# Nanobody mutations against a Porphyromonas macacae DUF4286 protein

The target is a DUF4286 domain-containing protein from Porphyromonas macacae. Its site combines strands bearing aromatic, aliphatic and small polar side chains with loops carrying several acidic residues.

Target sequence: MILYNTSFFIEKSLEQEFIDFYEKHLLSLIQAESLFEKFAMFRITTQHDPEMAGYALHLYVRNREILGEYIERIQPEFAEVLSKRFGERVLSFSTEMEQI

Starting binder, a 115-residue nanobody: QVQLQESGGGLVQPGGSLRLSCAASGSSSSLGHWGWYRQPPGKQREWVATISDDGSTRYADSVKGRFAISRDNAKNTVYLQMNDLKPEDTAVYYCNAIYPYDFSWGQGTQVTVSS

In silico complex, binder last:
Amino acid sequence: MILYNTSFFIEKSLEQEFIDFYEKHLLSLIQAESLFEKFAMFRITTQHDPEMAGYALHLYVRNREILGEYIERIQPEFAEVLSKRFGERVLSFSTEMEQI
Amino acid sequence: QVQLQESGGGLVQPGGSLRLSCAASGSSSSLGHWGWYRQPPGKQREWVATISDDGSTRYADSVKGRFAISRDNAKNTVYLQMNDLKPEDTAVYYCNAIYPYDFSWGQGTQVTVSS
């Protein structure tokens, strides 16, 4: 099992807009292909900057071939849609983790 | 926790150059994205430049062609080369770093461009 995490950091003044946008426009991109064993969006409660909000999107995939399909085809569209709405005011970083 | 410290700010005449540095301590990881932001007097903090973990760069339109971001992974340091400085570049400059579950701002360094 592979966990692919994408963390998003945004100013707290835009936090609600980000969540609303995710629910209305981005969630369907994740659901459309049935690539994931499960997924969830989490609010990061331990990040340290008082003016920033952090969110973690956890995507569970069975193997690297499926992860490769997400990274090559779906993630670029996700990133483009997000960048079009928020530009550089939403910052993201992805991390791949393997279940032991 | 990663701590970020900027240096290299100062007073410079229009048309001059400065090189800002941002050094990370408390982590050996170089996996994050790095950025430079600035806060002009009385204004909100605004994005200046980003360098990704693969070395790709992006710039705000207002600084494109004048500023260059770079990184030295061996030293855990990011740089901002600022050329052809203008009075509107006057600001406190902040670096940041993005990690898997955390985000760090630097403390800021003042850049003043005055004739």
């Amino acid at each position: 099992m592979i966990l692919y995490n994408t963390s998003f950091f945004i100013e707290k003044s835009l936090e609600q807009e980000f969540i609303d946008f995710y629910e209305k426009h981005l969630l369907s991109l994740i659901q459309a292909e049935s690539l994931f064993e499960k997924f969830a969006m989490f609010r990061i409660t331990t990040q340290h900057d008082p003016e920033m909000a952090g969110y973690a999107l956890h995507l569970y995939v069975r193997n690297r071939e499926i992860l490769g399909e997400y990274i090559e085809r779906i993630q670029p569209e996700f990133a483009e849609v997000l960048s079009k709405r928020f530009g550089e005011r939403v910052l993201s970083f992805s991390t791949e983790m393997e279940q032991i | 926790q990663v701590q970020l410290q900027e240096s290299g700010g100062g007073l410079v005449q229009p048309g001059g150059s400065l090189r800002l540095s941002c050094a990370a301590s408390g982590s050996s990881s170089s996996l994050g994205h790095w950025g430079w932001y600035r806060q002009p007097p009385g204004k909100q903090r605004e994005w200046v430049a980003t360098i990704s973990d693969d070395g790709s760069t992006r710039y705000a339109d207002s600084v494109k062609g004048r500023f260059a971001i770079s990184r030295d992974n061996a030293k855990n340091t990011v740089y901002l080369q600022m050329n052809d400085l203008k009075p509107e570049d006057t600001a406190v400059y902040y670096c940041n770093a993005i990690y898997p579950y955390d985000f760090s701002w630097g403390q800021g360094t003042q850049v003043t461009v005055s004739s």

All structures and binding outcomes here are computed rather than measured. Numbering is sequential along each chain, not by an antibody scheme. Each trial is made from and compared with the baseline, the best design so far.

## p.Ile98Asn/p.Tyr99His

Does p.Ile98Asn/p.Tyr99His make the binder–target association less stable?

Prediction: Yes, much less stable. In the baseline's CDR3, Ile98 rests against target Phe9, Leu91 and Phe93, while Tyr99 only grazes the two phenylalanines. The variant has no reliable pose. A polar asparagine probably suits this hydrophobic patch poorly, but neither mutation is isolated.

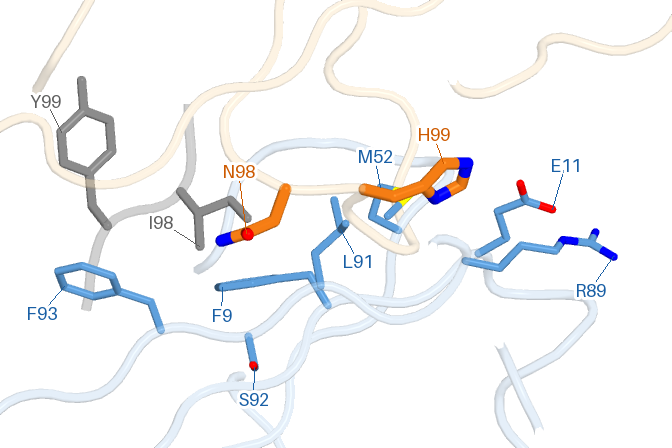
p.Ile98Asn/p.Tyr99His laid onto the baseline pose near target Phe9, Leu91 and Phe93, with old side chains gray, new ones orange and target residues blue. In every panel, a dashed line is a polar contact in that particular model; the description keeps to bonds found in a majority of the models.

## p.Ile98Val

Does p.Ile98Val make the binder stick better to the target?

Prediction: No, binding stays roughly where it was. Valine is one carbon smaller yet reaches the same Phe9, Leu91 and Phe93, suggesting that either branched hydrophobic residue fits. The baseline keeps Ile98.

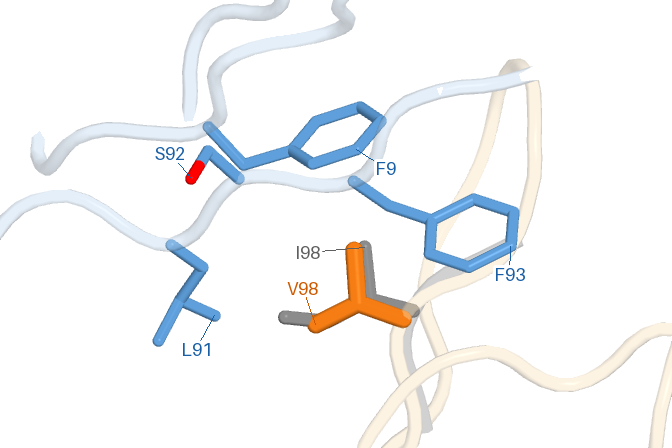
p.Ile98Val beside target Phe9, Leu91 and Phe93.

## p.Arg58Lys

Does p.Arg58Lys leave the binder's affinity intact?

Prediction: Yes, affinity is essentially intact. CDR2's Arg58 forms a salt bridge with target Glu88, whereas lysine finds no lasting partner. The bridge seems dispensable, although a new backbone hydrogen bond from binder Pro100 to target Asn5 may compensate. Arg58 stays.

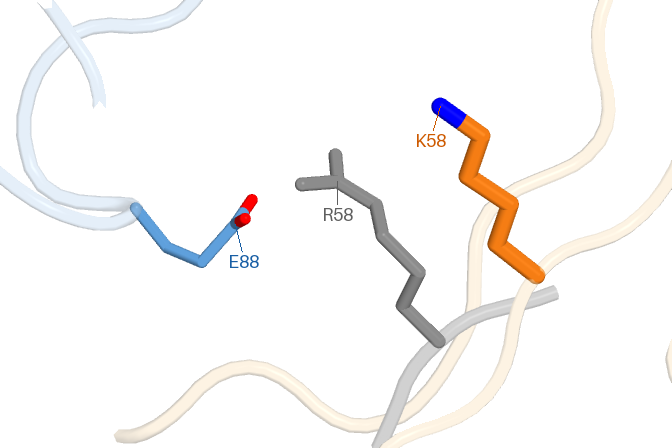
p.Arg58Lys near target Glu88.

## p.Ser104Arg

Would p.Ser104Arg strengthen how the binder grips the target?

Prediction: Yes, it strengthens binding. CDR3's Ser104 has no consistent contact, but arginine lies against target His48 and hydrogen-bonds to it. Its longer reach plausibly explains the gain, and Arg104 joins the baseline.

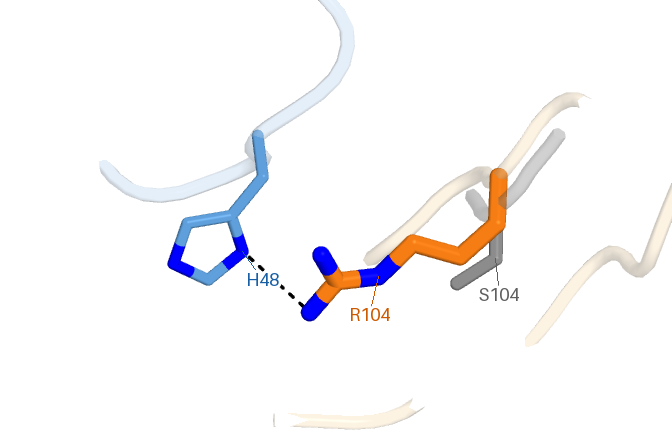
p.Ser104Arg beside target His48.

## p.Pro100Thr/p.Phe103His

Would p.Pro100Thr/p.Phe103His be a step backward for this binder?

Prediction: Yes, binding worsens. At CDR3 position 100, threonine retains the backbone hydrogen bond to target Ser7 and adds a hydrogen bond to Thr95, but loses proline's contact with Phe93. At 103, histidine still meets target Phe9 and Met52 but exchanges Leu91 for Asp49. Reduced hydrophobic packing at either position could be responsible, and the pair is dropped.

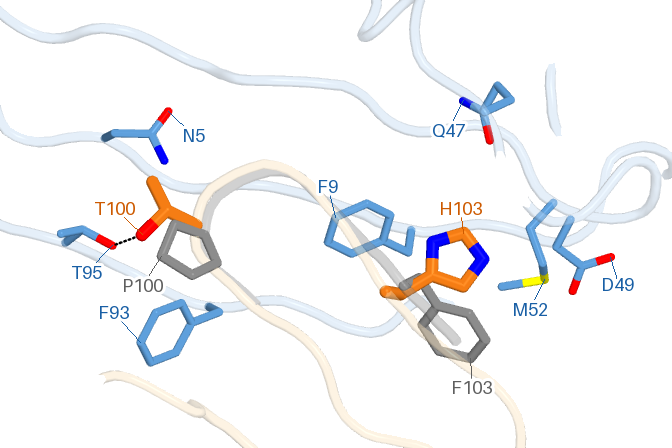
p.Pro100Thr/p.Phe103His among target Phe9, Asp49, Met52, Phe93 and Thr95.

## p.Phe103His

Does p.Phe103His alone make the association less stable?

Prediction: Yes, far less stable. Histidine hydrogen-bonds to target Gln47 and Asp49 but loses phenylalanine's contact with Leu91. Nearby, binder Asp102 and Arg104 each lose a contact with target His48. The new polar bonds apparently cannot replace a nonpolar ring, so Phe103 stays.

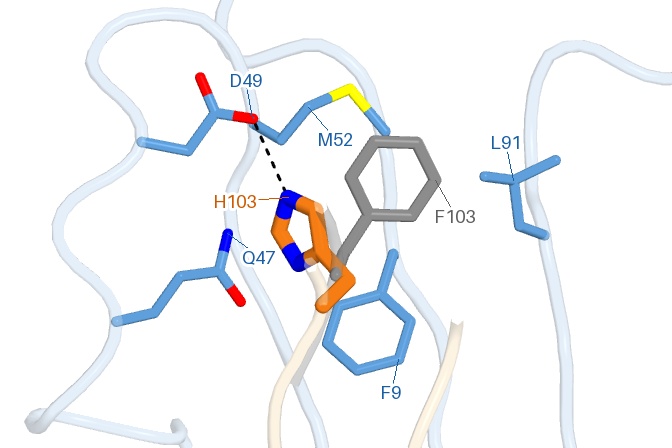
p.Phe103His among target Phe9, Gln47, Asp49, Met52 and Leu91.

## p.Asp102Tyr

Does p.Asp102Tyr help the binder stick to the target?

Prediction: No, binding hardly moves. CDR3's Asp102 sits against target Gln47 and hydrogen-bonds to the His48 backbone, while tyrosine merely brushes Phe9 and Gln47. The aspartate's contacts therefore seem to contribute little. The baseline is unchanged.

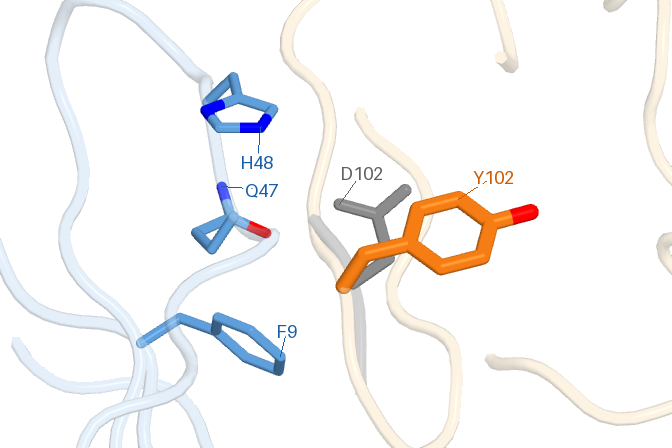
p.Asp102Tyr near target Phe9, Gln47 and His48.

## p.Gly32Trp

Does affinity remain intact with p.Gly32Trp?

Prediction: No, affinity drops. Glycine and tryptophan both just skim target Phe93 from CDR1, so the contacts do not explain the decline. The loop may need glycine's flexibility or small size. Gly32 is retained.

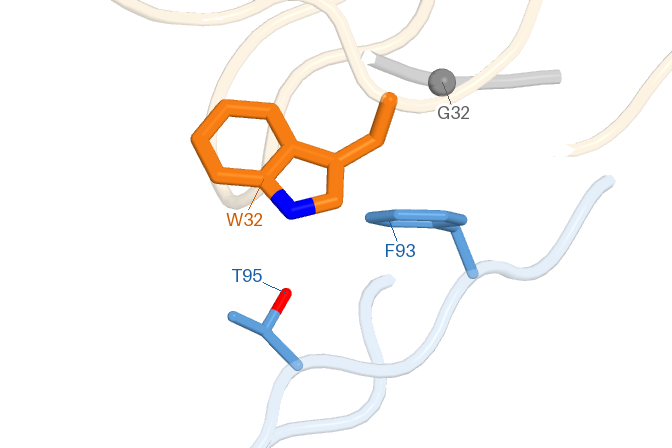
p.Gly32Trp near target Phe93 and Thr95.

## p.His33Gln

Would p.His33Gln tighten the binder's grip?

Prediction: Yes, the grip tightens. Both residues lean on target Phe93 from CDR1, so no new contact accounts for the improvement. A flexible glutamine may settle against that ring more easily than histidine does. Gln33 is carried forward.

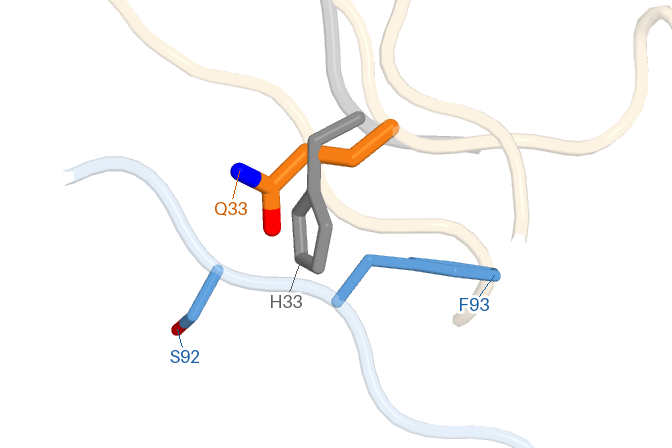
p.His33Gln beside target Ser92 and Phe93.

## p.Phe103His with Gln33 in place

Would p.Phe103His set this baseline back?

Prediction: Yes, by a long way. Histidine again gives up target Leu91 while hydrogen-bonding to Asp49. Binder framework residue Tyr37 also loses the hydrogen bond it makes in the baseline to the target's Glu88 backbone, hinting at a wider disturbance. Phe103 remains.

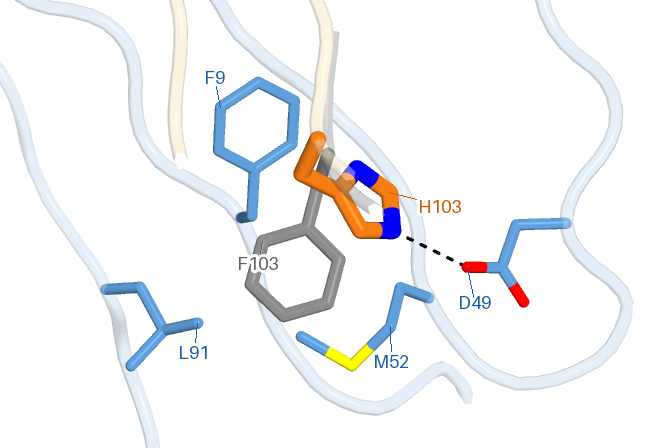
p.Phe103His among target Phe9, Asp49, Met52 and Leu91.

## p.Tyr101Arg

Does p.Tyr101Arg destabilize the complex?

Prediction: Yes, severely. CDR3's Tyr101 nestles against target Asn5, Ile44 and Ala56 and hydrogen-bonds to His58. With arginine, no dependable pose emerges. A flexible, charged chain is probably a poor substitute for a ring in this partly hydrophobic spot, and Tyr101 is kept.

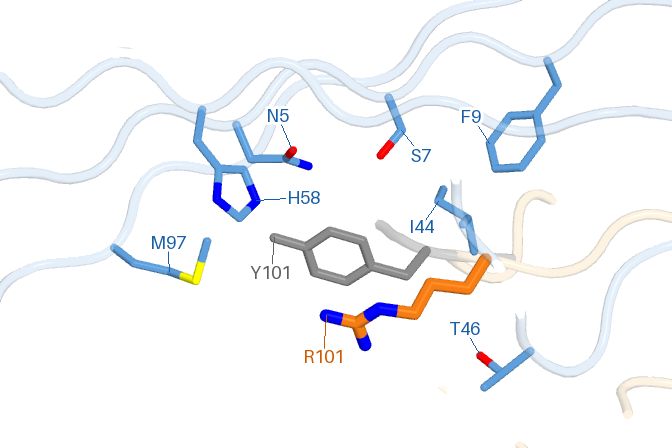
p.Tyr101Arg laid onto the baseline pose near target Asn5, Ile44 and His58.

## p.Phe103Leu

Does the binder stick better with p.Phe103Leu?

Prediction: No, binding gets worse. Phenylalanine spans target Phe9, Met52 and Leu91, but leucine reaches only Phe9. The binder also loses Tyr37's hydrogen bond and the salt bridge from framework Arg45 to target Glu51. Hydrophobicity alone appears insufficient without the ring's breadth, so the mutation is set aside.

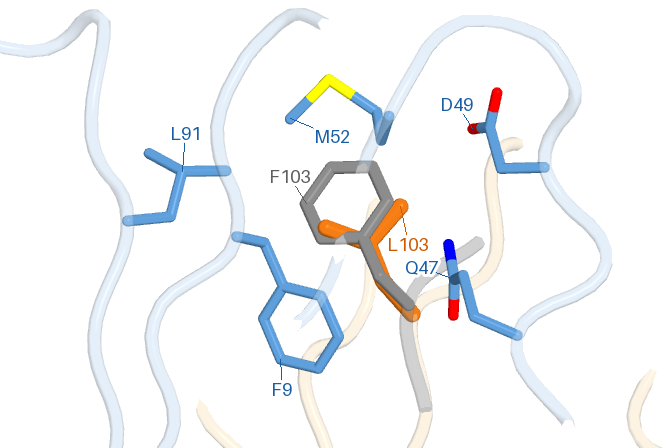
p.Phe103Leu among target Phe9, Met52 and Leu91.

## p.Gln33Tyr

Does p.Gln33Tyr preserve the binder's affinity?

Prediction: No, affinity falls sharply. Tyrosine abandons glutamine's contact with target Phe93 and only grazes Ser92. Binder Asp53 also slips off Phe93, and Tyr37 loses its hydrogen bond. A large ring may not fit here, consistent with glutamine outperforming histidine. Gln33 stays.

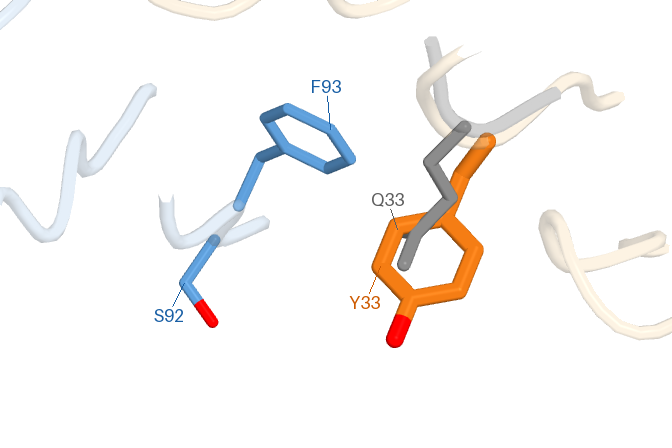
p.Gln33Tyr near target Ser92 and Phe93.

## p.Asp54Gly/p.Asp102Ser

Would p.Asp54Gly/p.Asp102Ser strengthen the grip?

Prediction: Yes, it strengthens binding. CDR2 position 54 has no persistent target contact before or after. In this baseline, Asp102 only brushes target Phe9, Gln47 and His48, and serine brushes the first two. Binder Phe103 gains a backbone hydrogen bond to target Gln47. That bond may help, as may removing two negative charges from a binder facing acidic loops, but the mutations' contributions cannot be separated. Both enter the baseline.

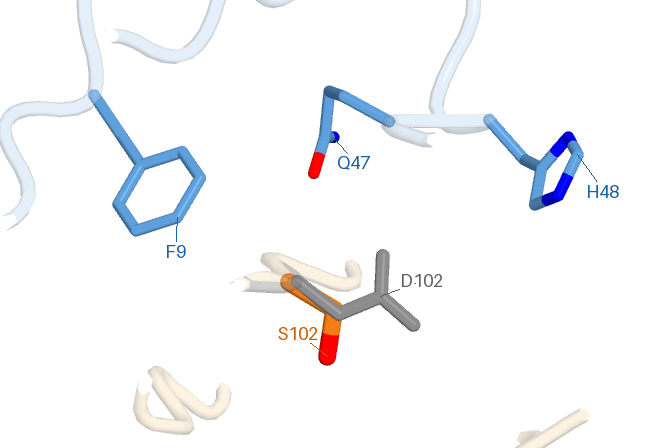
p.Asp102Ser near target Phe9, Gln47 and His48.

## p.Phe103His with Gly54 and Ser102 in place

Would p.Phe103His be a step backward in this setting?

Prediction: Yes, a large one. Histidine keeps the backbone hydrogen bond to target Gln47 and adds a hydrogen bond to Asp49, but leaves both Met52 and Leu91. It again seems to trade hydrophobic packing for less useful polar contacts. The baseline keeps Phe103.

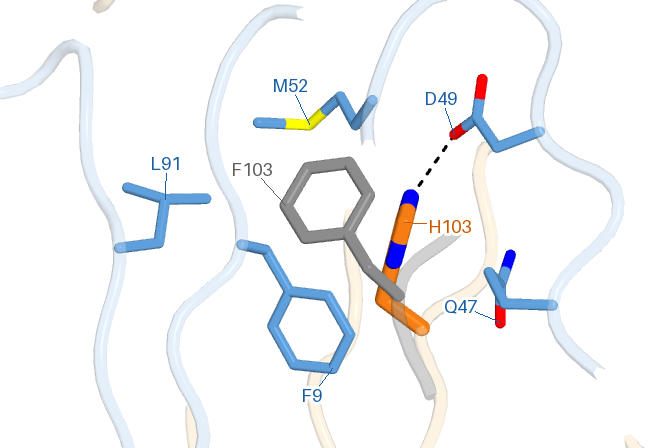
p.Phe103His among target Phe9, Gln47, Asp49, Met52 and Leu91.

## p.Pro100Thr

Does p.Pro100Thr alone make the association less stable?

Prediction: No, stability is about the same. Threonine preserves the backbone hydrogen bond to target Ser7, and its new hydrogen bond to Thr95 may offset the lost packing on Phe93. This points to His103 as the likely liability in the earlier pair, although the baseline has since changed. Pro100 stays.

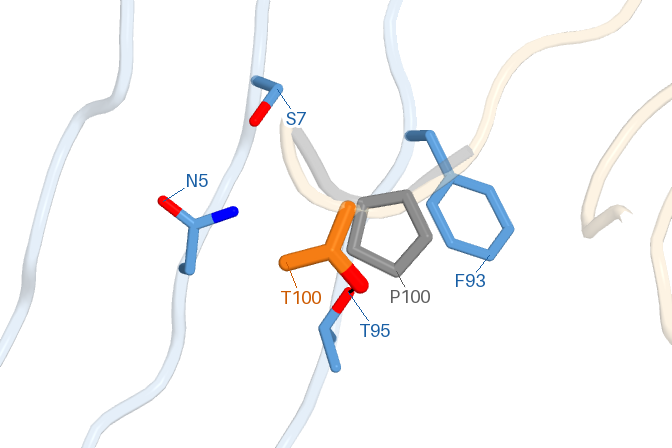
p.Pro100Thr among target Ser7, Phe93 and Thr95.

## p.Tyr101Leu

Does p.Tyr101Leu make the binder stick better?

Prediction: No, it makes binding much worse. Leucine still touches target Ile44 but loses Asn5, Ala56 and the hydrogen bond to His58. Together with the arginine result, this suggests a need for tyrosine's ring, its hydroxyl or both. Tyr101 is retained.

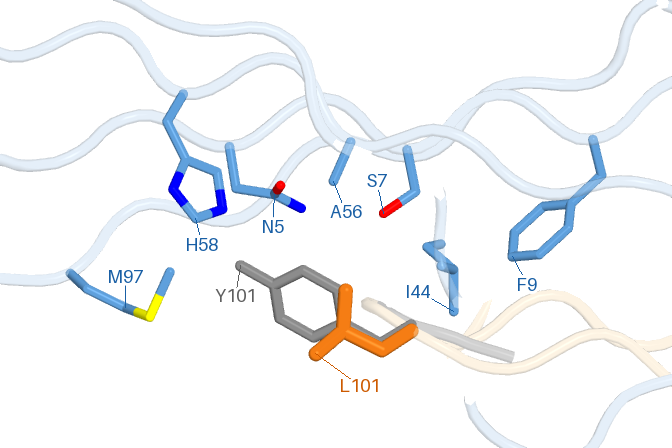
p.Tyr101Leu among target Asn5, Ile44, Ala56 and His58.

## The resulting design

The best design carries p.His33Gln/p.Asp54Gly/p.Asp102Ser/p.Ser104Arg. It has a confidently modelled interface and is predicted to bind far better than the starting nanobody.

Final sequence: QVQLQESGGGLVQPGGSLRLSCAASGSSSSLGQWGWYRQPPGKQREWVATISDGGSTRYADSVKGRFAISRDNAKNTVYLQMNDLKPEDTAVYYCNAIYPYSFRWGQGTQVTVSS

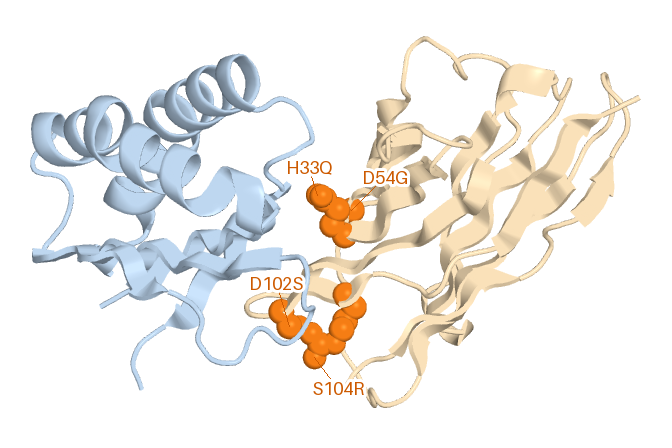
The whole final complex, with the target pale blue, the binder pale orange and side chains that differ from the start as orange spheres.

## What does this target want from a binder?

The predictions favor an interface built around CDR3. Binder Tyr101 supplies a ring against target Asn5, Ile44 and Ala56, plus a hydrogen bond to His58. Binder Phe103 lays a broad nonpolar ring across target Phe9, Met52 and Leu91. Isoleucine or valine at 98 covers target Phe9, Leu91 and Phe93, while proline or threonine at 100 maintains the backbone bond to target Ser7.

Around this core, the predictions favor glycine at 32, glutamine at 33, and Gly54 with Ser102 as a pair. Arginine is preferred to serine at 104, although its contact with target His48 is not among those of the final model. Framework residues add support, with Tyr37 and Trp47 meeting target Glu88, Arg45 pairing with Glu51, and Trp105 contacting Asp49, Glu51 and Met52.

The predictions argue against arginine or leucine at 101, histidine or leucine at 103, bulky rings at 32 and 33, and the Asn98/His99 combination. Extra hydrogen bonds are not expected to make up for losing the core's aromatic packing.